Interviewer: What is the target, and where is the site?

Designer: It is a Rieske 2Fe-2S domain-containing protein from Euryarchaeota. An antibody Fv meets it across several strands and loops that mix charged and hydrophobic side chains. All structures and binding outcomes here are computed, not measured.

Interviewer: The target sequence is: MREKIIGRIEDFPEGRGTGVKLGGLKIAVFNIDGKLYAIHDSCPHKHAPLHESGTNRYNSEKCGGTFLGEIDLELKMIKCPWHGLRFDLETGESPVLKRKIPVYNVVVREDGEVAVVV

The starting Fv, numbered sequentially along each chain, is: VH: QVQLQQSGPELVRPGASVKISCKASGYIFTNDLMNWVKQRPGQGLEWIGWIDPYSGKTKYNEKFKGKATLTVDKSSSTAFMQLSSLTSEDSAVYFCATNLTIGLDYWGQGTTVTVSS VL: DIVMTQAAFSNPVTLGTSASISCRSSKSLLDYDGNARLYWYLQRPGQSPQLLIYRLSNRFSGVPDRFSGSGSGTDFALRISRVEAEDVGVYYCGQDLRNIFTFGTGTKLELK

Predicted structure:
């Protein structure tokens, strides 16, 4: 078990996803009601950056259409911003794909430092 | 093509229960929530609740707790709503609606429930 | 809970002119990204409701560009330019913060 610092609690705004790199590892961190959830920041379908779920509610001309991303605050699930596939933030499971994305335990220290267990 | 096909009209007596269905096609049933909405004659829309076909979790409008029970059958891609202890206040059209993209984007045709003695 | 308020009737309109339907929420509908979780639905006589506008101002697939949505965190409007006969019906605003849906009481659009 290794704890690796990824930032401070202030770096992870509530109700949003934040992308973090830890060496070669891409991590998406979601803050839901003050609790942090960390998953691998790449959709297994087409490698969409999952930290962008819920952050873009406008059509993007560069992406050719509507962003489908969503953060479900009640179910602790996200929809991939490119094709809307659901993923569980606690388990990494998708109801649609027979694949899991890696999830990471998050430690929030008393001084406000945030680490993931890798 | 996304389609929500609801079961036919129901004529029931006060105090009874009724179970209506909503068969989904044209999308992956477990990828989205299924919502239920009530509309009394000449009145507006009331959200009843949703069910997550993946987990079976539900959320109810407080007004409908104890009145409505939501379930799903994944194998048939069908959502169900049971209404219990029927009164005349339950006479309405009931809709199922998906939340595939954003909001209640696709709606069933409605099921009329008539409670009469 | 969030209450959505609409007038029961719009001013009657002449075909080809514009109409505006107002909606007000009892609390801000702004999500964490600064956009309102506000929706507009049309229910034509004898039909199911249909989604017109999602997330304040975005037209749903197949909705004509004569429909446009605007507003703030609590005050919203649906504008219909060049009203057609098929636009007659009841318009509902709705919100879905935290997966809890509430609807306005509906505004009936009438032709002169």
């Amino acid at each position: 078990m290794r704890e690796k610092i990824i930032g401070r609690i202030e770096d992870f705004p509530e109700g949003r996803g934040t992308g973090v790199k830890l060496g070669g590892l891409k991590i998406a961190v979601f803050n839901i009601d003050g609790k942090l959830y960390a998953i691998h920041d790449s959709c297994p379908h087409k490698h969409a950056p999952l930290h962008e779920s819920g952050t873009n509610r406008y059509n993007s001309e560069k992406c050719g259409g509507t962003f489908l991303g969503e953060i479900d605050l009640e179910l602790k699930m996200i929809k991939c911003p490119w094709h809307g596939l659901r993923f569980d933030l606690e388990t990494g499971e998708s109801p649609v794909l027979k694949r899991k994305i890696p999830v990471y335990n998050v430690v929030v220290r008393e001084d406000g430092e945030v680490a993931v267990v890798v | 093509q996304v389609q929500l096909q609801q079961s036919g009209p129901e004529l029931v007596r006060p105090g009874a229960s009724v179970k209506i269905s909503c068969k989904a096609s044209g999308y992956i049933f477990t990828n989205d929530l299924m919502n239920w909405v009530k509309q009394r004659p000449g009145q507006g829309l009331e959200w009843i609740g949703w069910i997550d076909p993946y987990s079976g979790k539900t959320k109810y409008n407080e007004k409908f707790k104890g009145k409505a029970t939501l379930t799903v059958d994944k194998s048939s891609s069908t959502a169900f709503m049971q209404l219990s202890s029927l009164t005349s206040e339950d006479s309405a059209v009931y809709f199922c609606a998906t939340n595939l993209t954003i909001g209640l984007d696709y709606w069933g045709q409605g099921t009329t429930v008539t409670v009469s003695s | 809970d969030i209450v959505m308020t609409q007038a029961a009737f719009s001013n009657p309109v002449t075909l080809g002119t514009s109409a505006s339907i107002s909606c007000r929420s009892s609390k801000s509908l702004l999500d964490y990204d600064g956009n309102a979780r506000l929706y507009w639905y049309l229910q034509r006589p004898g039909q199911s409701p249909q989604l017109l506008i999602y997330r304040l101002s975005n037209r749903f697939s197949g909705v004509p560009d004569r429909f446009s949505g605007s507003g703030s965190g609590t005050d919203f409007a649906l504008r219909i330019s060049r009203v057609e006969a098929e636009d007659v019906g009841v318009y509902y605003c709705g919100q879905d913060l935290r997966n809890i849906f509430t609807f306005g009481t509906g505004t009936k659009l009438e032709l002169k």

What comes of changing VH aspartate 32 to asparagine and VH threonine 101 to histidine?

Designer: The modelled interaction gets stronger, making this candidate the incumbent. In CDR-H1, Asn32 trades a salt bridge with target Lys79 for a hydrogen bond. In CDR-H3, His101 rests against target Phe67, while VH Ile102 takes over the threonine's contact with target Leu68. The added packing may help, but neither substitution is isolated.

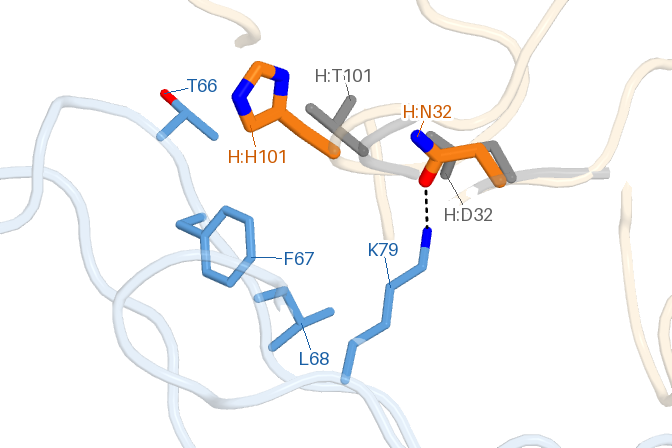
VH Asn32 and His101 near target Phe67, Leu68 and Lys79, with old side chains gray, new ones orange and target residues blue. Here and below, any dashes link polar atoms that lie close in one sampled model; some don't hold up in repeat predictions, and the text doesn't count them.

Interviewer: And VH asparagine 32 to aspartate with VH aspartate 52 to serine?

Designer: Predicted affinity falls sharply, and no reliable pose emerges. The starting design accommodates Asp32, so suspicion rests on CDR-H2, where serine cannot replace Asp52's salt bridge to target Arg86.

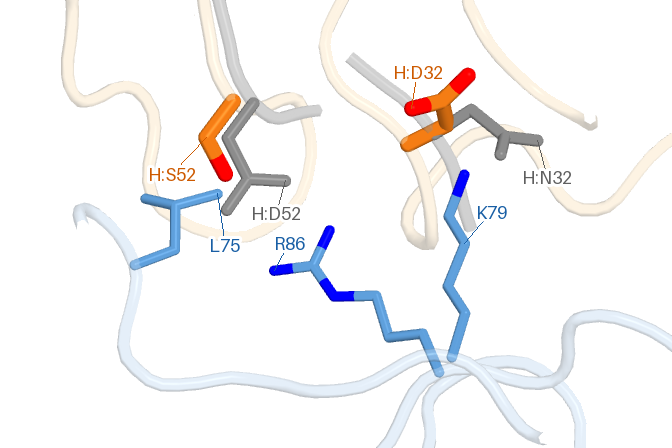
VH Asp32 and Ser52 overlaid on the earlier pose, near target Leu75, Lys79 and Arg86.

Interviewer: What about VH leucine 33 to phenylalanine, VH histidine 101 to glutamine and VL arginine 98 to proline?

Designer: They are predicted to weaken binding greatly, leaving the placement uncertain. In the incumbent, VH Leu33 touches target Leu75 and VH His101 touches target Phe67. Arg98, in CDR-L3, pairs with target Asp33, a charge interaction proline cannot supply.

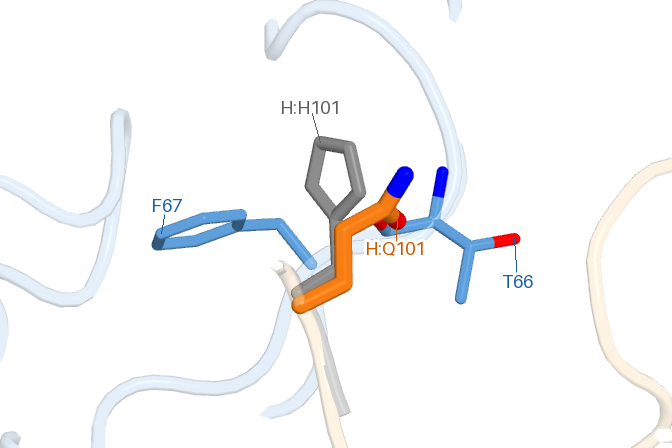
VH Gln101 overlaid on the earlier pose, beside target Thr66 and Phe67.

Interviewer: Suppose VH lysine 57 goes to glutamine and VL asparagine 35 to aspartate?

Designer: The modelled interaction gets much weaker, without a dependable pose. VH Lys57 bridges to target Glu74 and lies against Leu75, whereas Asn35, in CDR-L1, has no stable contact. Both substitutions make the antibody more negative, which may suit this site's acidic residues poorly.

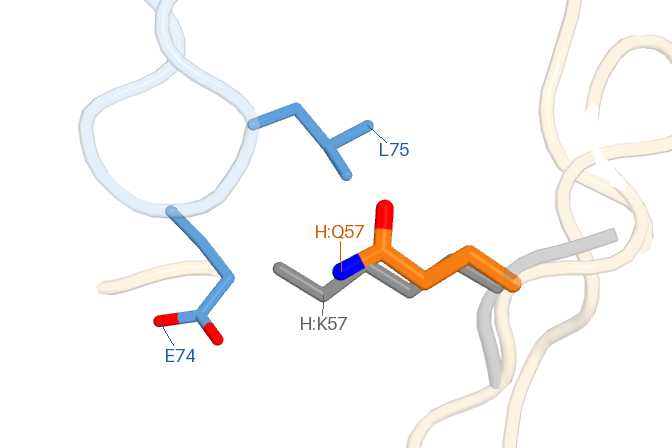
VH Gln57 overlaid on the earlier pose, beside target Glu74 and Leu75.

Interviewer: How about VH aspartate 52 to glutamine, VL tyrosine 32 to leucine and VL arginine 98 to lysine?

Designer: Predicted affinity drops steeply, and the docking is unresolved. Glutamine lacks the charge to pair with target Arg86, leucine lacks tyrosine's hydroxyl for target Glu14, and lysine may meet target Asp33 differently. The causes cannot be separated.

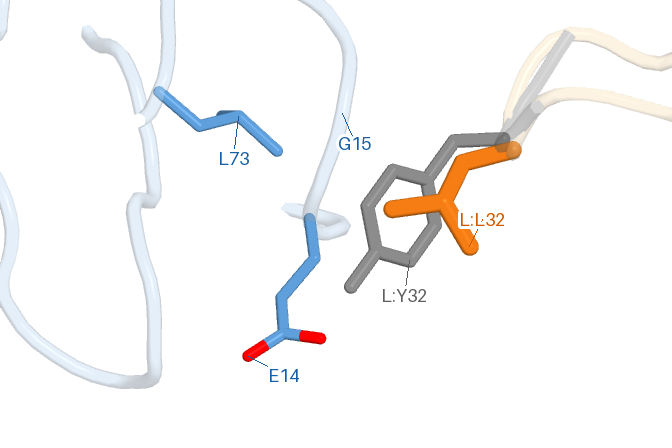
VL Tyr32 replaced by leucine, near target Glu14, Gly15 and Leu73.

Interviewer: What happens with VL tyrosine 32 to glycine and VL aspartate 33 to glycine?

Designer: The pair is predicted to boost binding and joins the incumbent. Tyr32's contacts with target Glu14 and Gly15 largely disappear, and both glycines only graze the surface. VL Asn35, however, gains a hydrogen bond to the backbone of target Gly54. Perhaps a more flexible, less acidic CDR-L1 settles better.

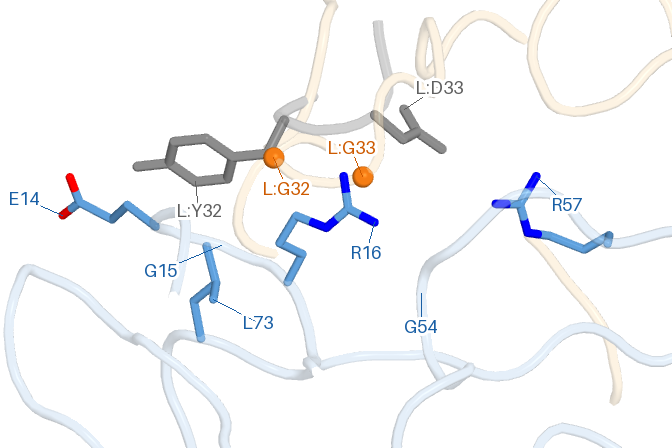
VL Gly32 and Gly33 near target Glu14, Gly15, Arg16 and Gly54.

Interviewer: And VH tyrosine 54 to asparagine, VH asparagine 99 to glutamate and VL asparagine 35 to phenylalanine?

Designer: Predicted binding weakens drastically, with no trustworthy pose. The incumbent's VH Tyr54 covers target Met77 and Pro95 and hydrogen-bonds to Glu93, a reach asparagine probably lacks. VH Asn99's backbone bond to target Lys79 and VL Asn35's bond to target Gly54 are also at stake.

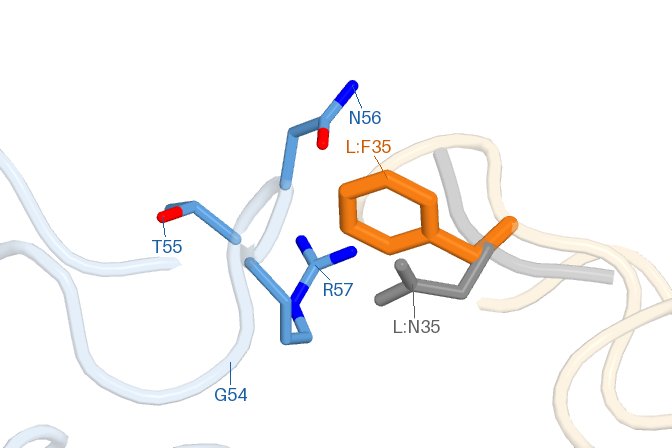
VL Phe35 overlaid on the earlier pose, near target Gly54, Thr55, Asn56 and Arg57.

Interviewer: What of VH isoleucine 28 to aspartate, VH isoleucine 102 to histidine and VL asparagine 35 to tyrosine?

Designer: Predicted affinity rises, and all three are carried forward. VH Asp28 keeps the contact with target Val96. VH His102 moves off target Leu68, which VH His101 now covers, and bonds to the backbone of target Thr66. VL Tyr35 switches its backbone partner from target Gly54 to Thr55. Both new rings lean on target Phe67, so combining packing with hydrogen bonding plausibly suits this loop.

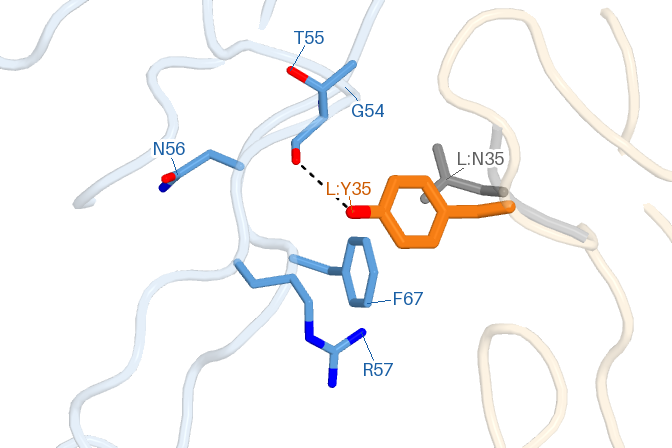
VL Asn35 replaced by tyrosine, near target Gly54, Thr55 and Phe67.

Interviewer: How does VH tyrosine 54 to tryptophan fare with VL asparagine 99 to aspartate?

Designer: That candidate is predicted to diminish binding severely. Tryptophan spreads over more surface but loses the hydrogen bond to target Glu93. VL Asp99 turns a hydrogen bond with target Asp72 into a meeting of like charges, probably a repulsive one.

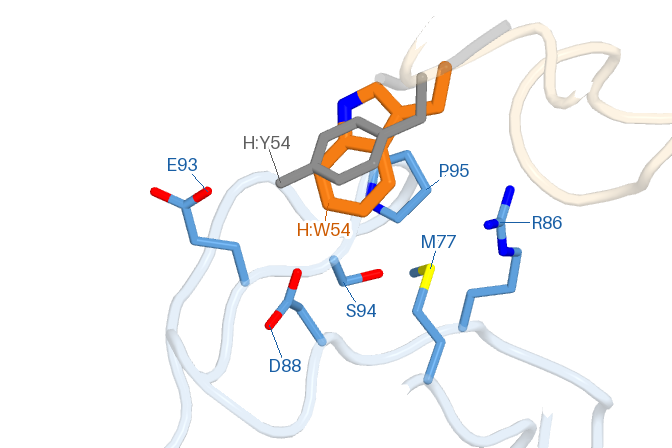
VH Tyr54 replaced by tryptophan, among target Met77, Arg86, Glu93 and Pro95.

Interviewer: And VH aspartate 28 to asparagine with VL tyrosine 35 to glycine?

Designer: The modelled interaction gets weaker. VH Asn28 still touches target Val96, but glycine gives up the tyrosine's hold on target Thr55 and Phe67, and VH His102 also leaves Phe67. The missing ring seems the likelier cause.

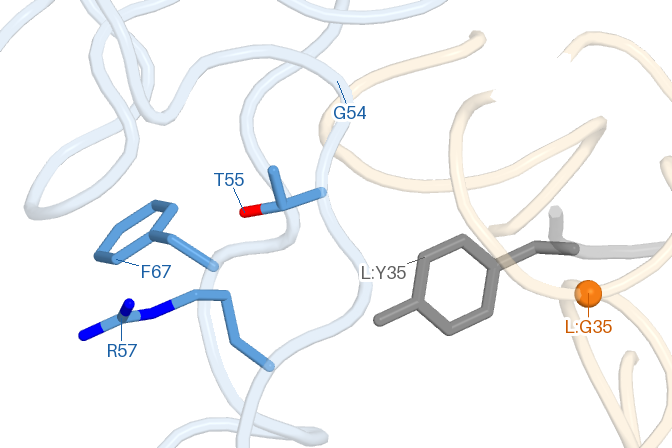
VL Tyr35 replaced by glycine, near target Thr55 and Phe67.

Interviewer: What follows from VH tryptophan 50 to glutamate, VL arginine 37 to asparagine and VL arginine 55 to tryptophan?

Designer: Predicted affinity plunges, and no convincing pose remains. Both arginines form salt bridges with target Glu70 in the incumbent, which neutral replacements cannot do. Glutamate is also a poor chemical match for target Leu75, where VH Trp50 sits.

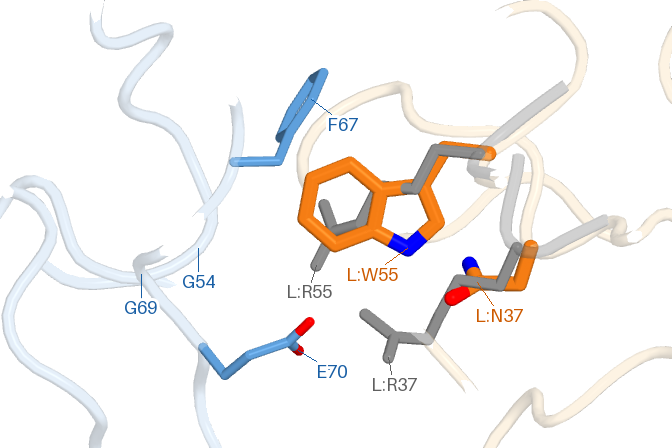
VL Asn37 and Trp55 overlaid on the earlier pose, near target Phe67 and Glu70.

Interviewer: Consider VL glycine 32 to glutamate, VL tyrosine 35 to asparagine and VL asparagine 58 to tryptophan.

Designer: The modelled interaction becomes far weaker. Glu32 brings negative charge close to target Glu14 and Asp33, likely repelling them. Asn35 bonds to target Gly54 and Asn56 but abandons Phe67, and Trp58 forfeits a hydrogen bond to target Arg57.

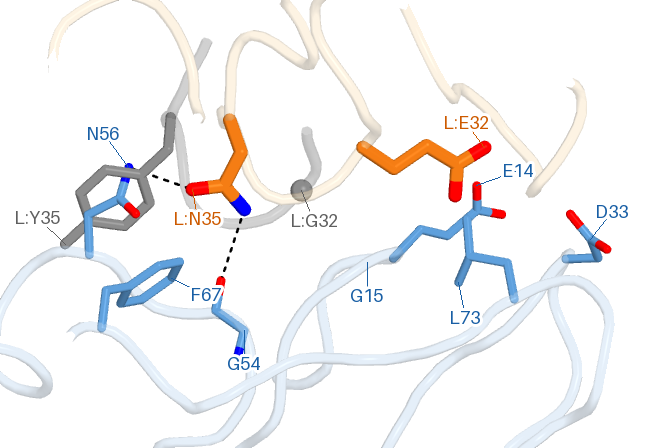
VL Glu32 and Asn35 near target Glu14, Asp33, Gly54 and Asn56.

Interviewer: What about VL aspartate 31 to tyrosine with VL tyrosine 35 to histidine?

Designer: They are predicted to weaken binding. Unlike the aspartate, Tyr31 engages target Glu14, Gly15 and Leu73. But His35 rests on target Asn56 instead of Thr55 and Phe67, and VH His102 loses its bond to target Thr66. The gains apparently fail to offset the losses.

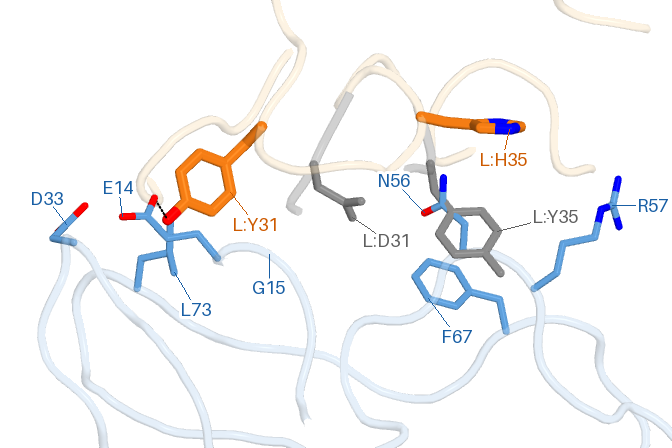
VL Tyr31 and His35 near target Glu14, Gly15, Asn56 and Leu73.

Interviewer: And VL glycine 32 to tyrosine with VL tyrosine 35 to leucine?

Designer: Predicted affinity falls. Tyr32 again lies against target Glu14 and Gly15, but Leu35 merely brushes target Arg57. Hydrogen bonds from VH His102 and VL Tyr54 to target Thr66 vanish too, suggesting that Tyr35 helps position its neighbours.

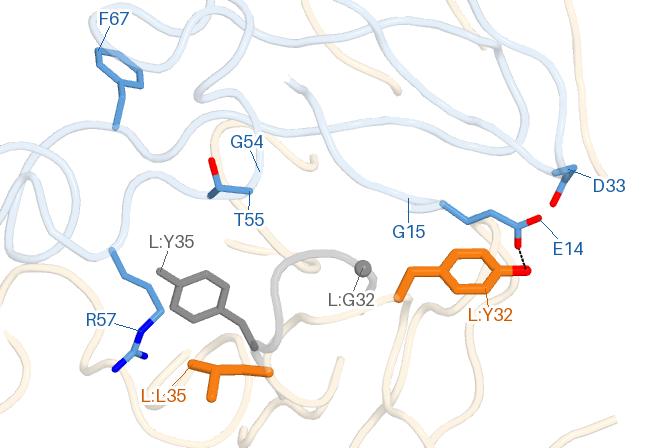
VL Tyr32 and Leu35 near target Glu14, Gly15, Arg57 and Phe67.

Interviewer: Which design comes out best?

Designer: The incumbent with VH Asp28, Asn32, His101 and His102, and VL Gly32, Gly33 and Tyr35. Its predicted binding is far stronger than the starting design's, and its modelled interface is confident.

Its sequence is: VH: QVQLQQSGPELVRPGASVKISCKASGYDFTNNLMNWVKQRPGQGLEWIGWIDPYSGKTKYNEKFKGKATLTVDKSSSTAFMQLSSLTSEDSAVYFCATNLHHGLDYWGQGTTVTVSS VL: DIVMTQAAFSNPVTLGTSASISCRSSKSLLDGGGYARLYWYLQRPGQSPQLLIYRLSNRFSGVPDRFSGSGSGTDFALRISRVEAEDVGVYYCGQDLRNIFTFGTGTKLELK

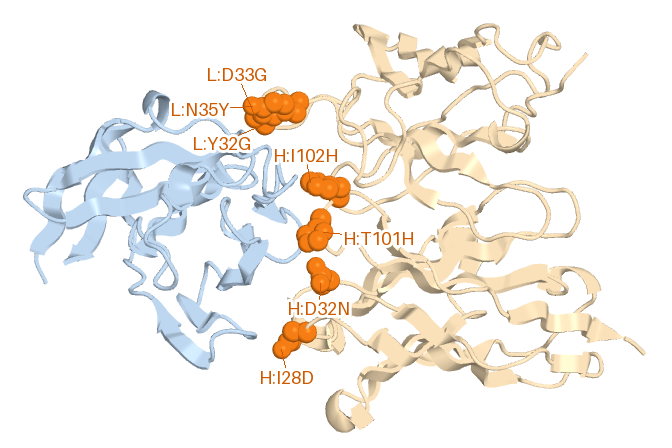
The final complex, with the target pale blue, the antibody pale orange and side chains differing from the start as orange spheres.

Interviewer: So what does this target want from a binder?

Designer: Every candidate combines substitutions, so single-position lessons are inferences. The predictions favor complementary charges: VH Asp52 for target Arg86, VL Arg37 and Arg55 for target Glu70, and VL Arg98 for target Asp33 and Glu74. Target Leu75 takes hydrophobic packing from VH Leu33, Trp50 and the stem of Lys57, while neutral VH Asn32 suffices at target Lys79.

They also favor rings that both pack and hydrogen-bond: VH Tyr54 at target Met77, Pro95 and Glu93, and VL Tyr35 and VH His102 around target Thr55, Thr66 and Phe67. Small residues appear to suit VL positions 32 and 33. The things to avoid are stripping away the paired charges, replacing those tyrosines, and putting acids at VL 32 or 99, where they face the target's own.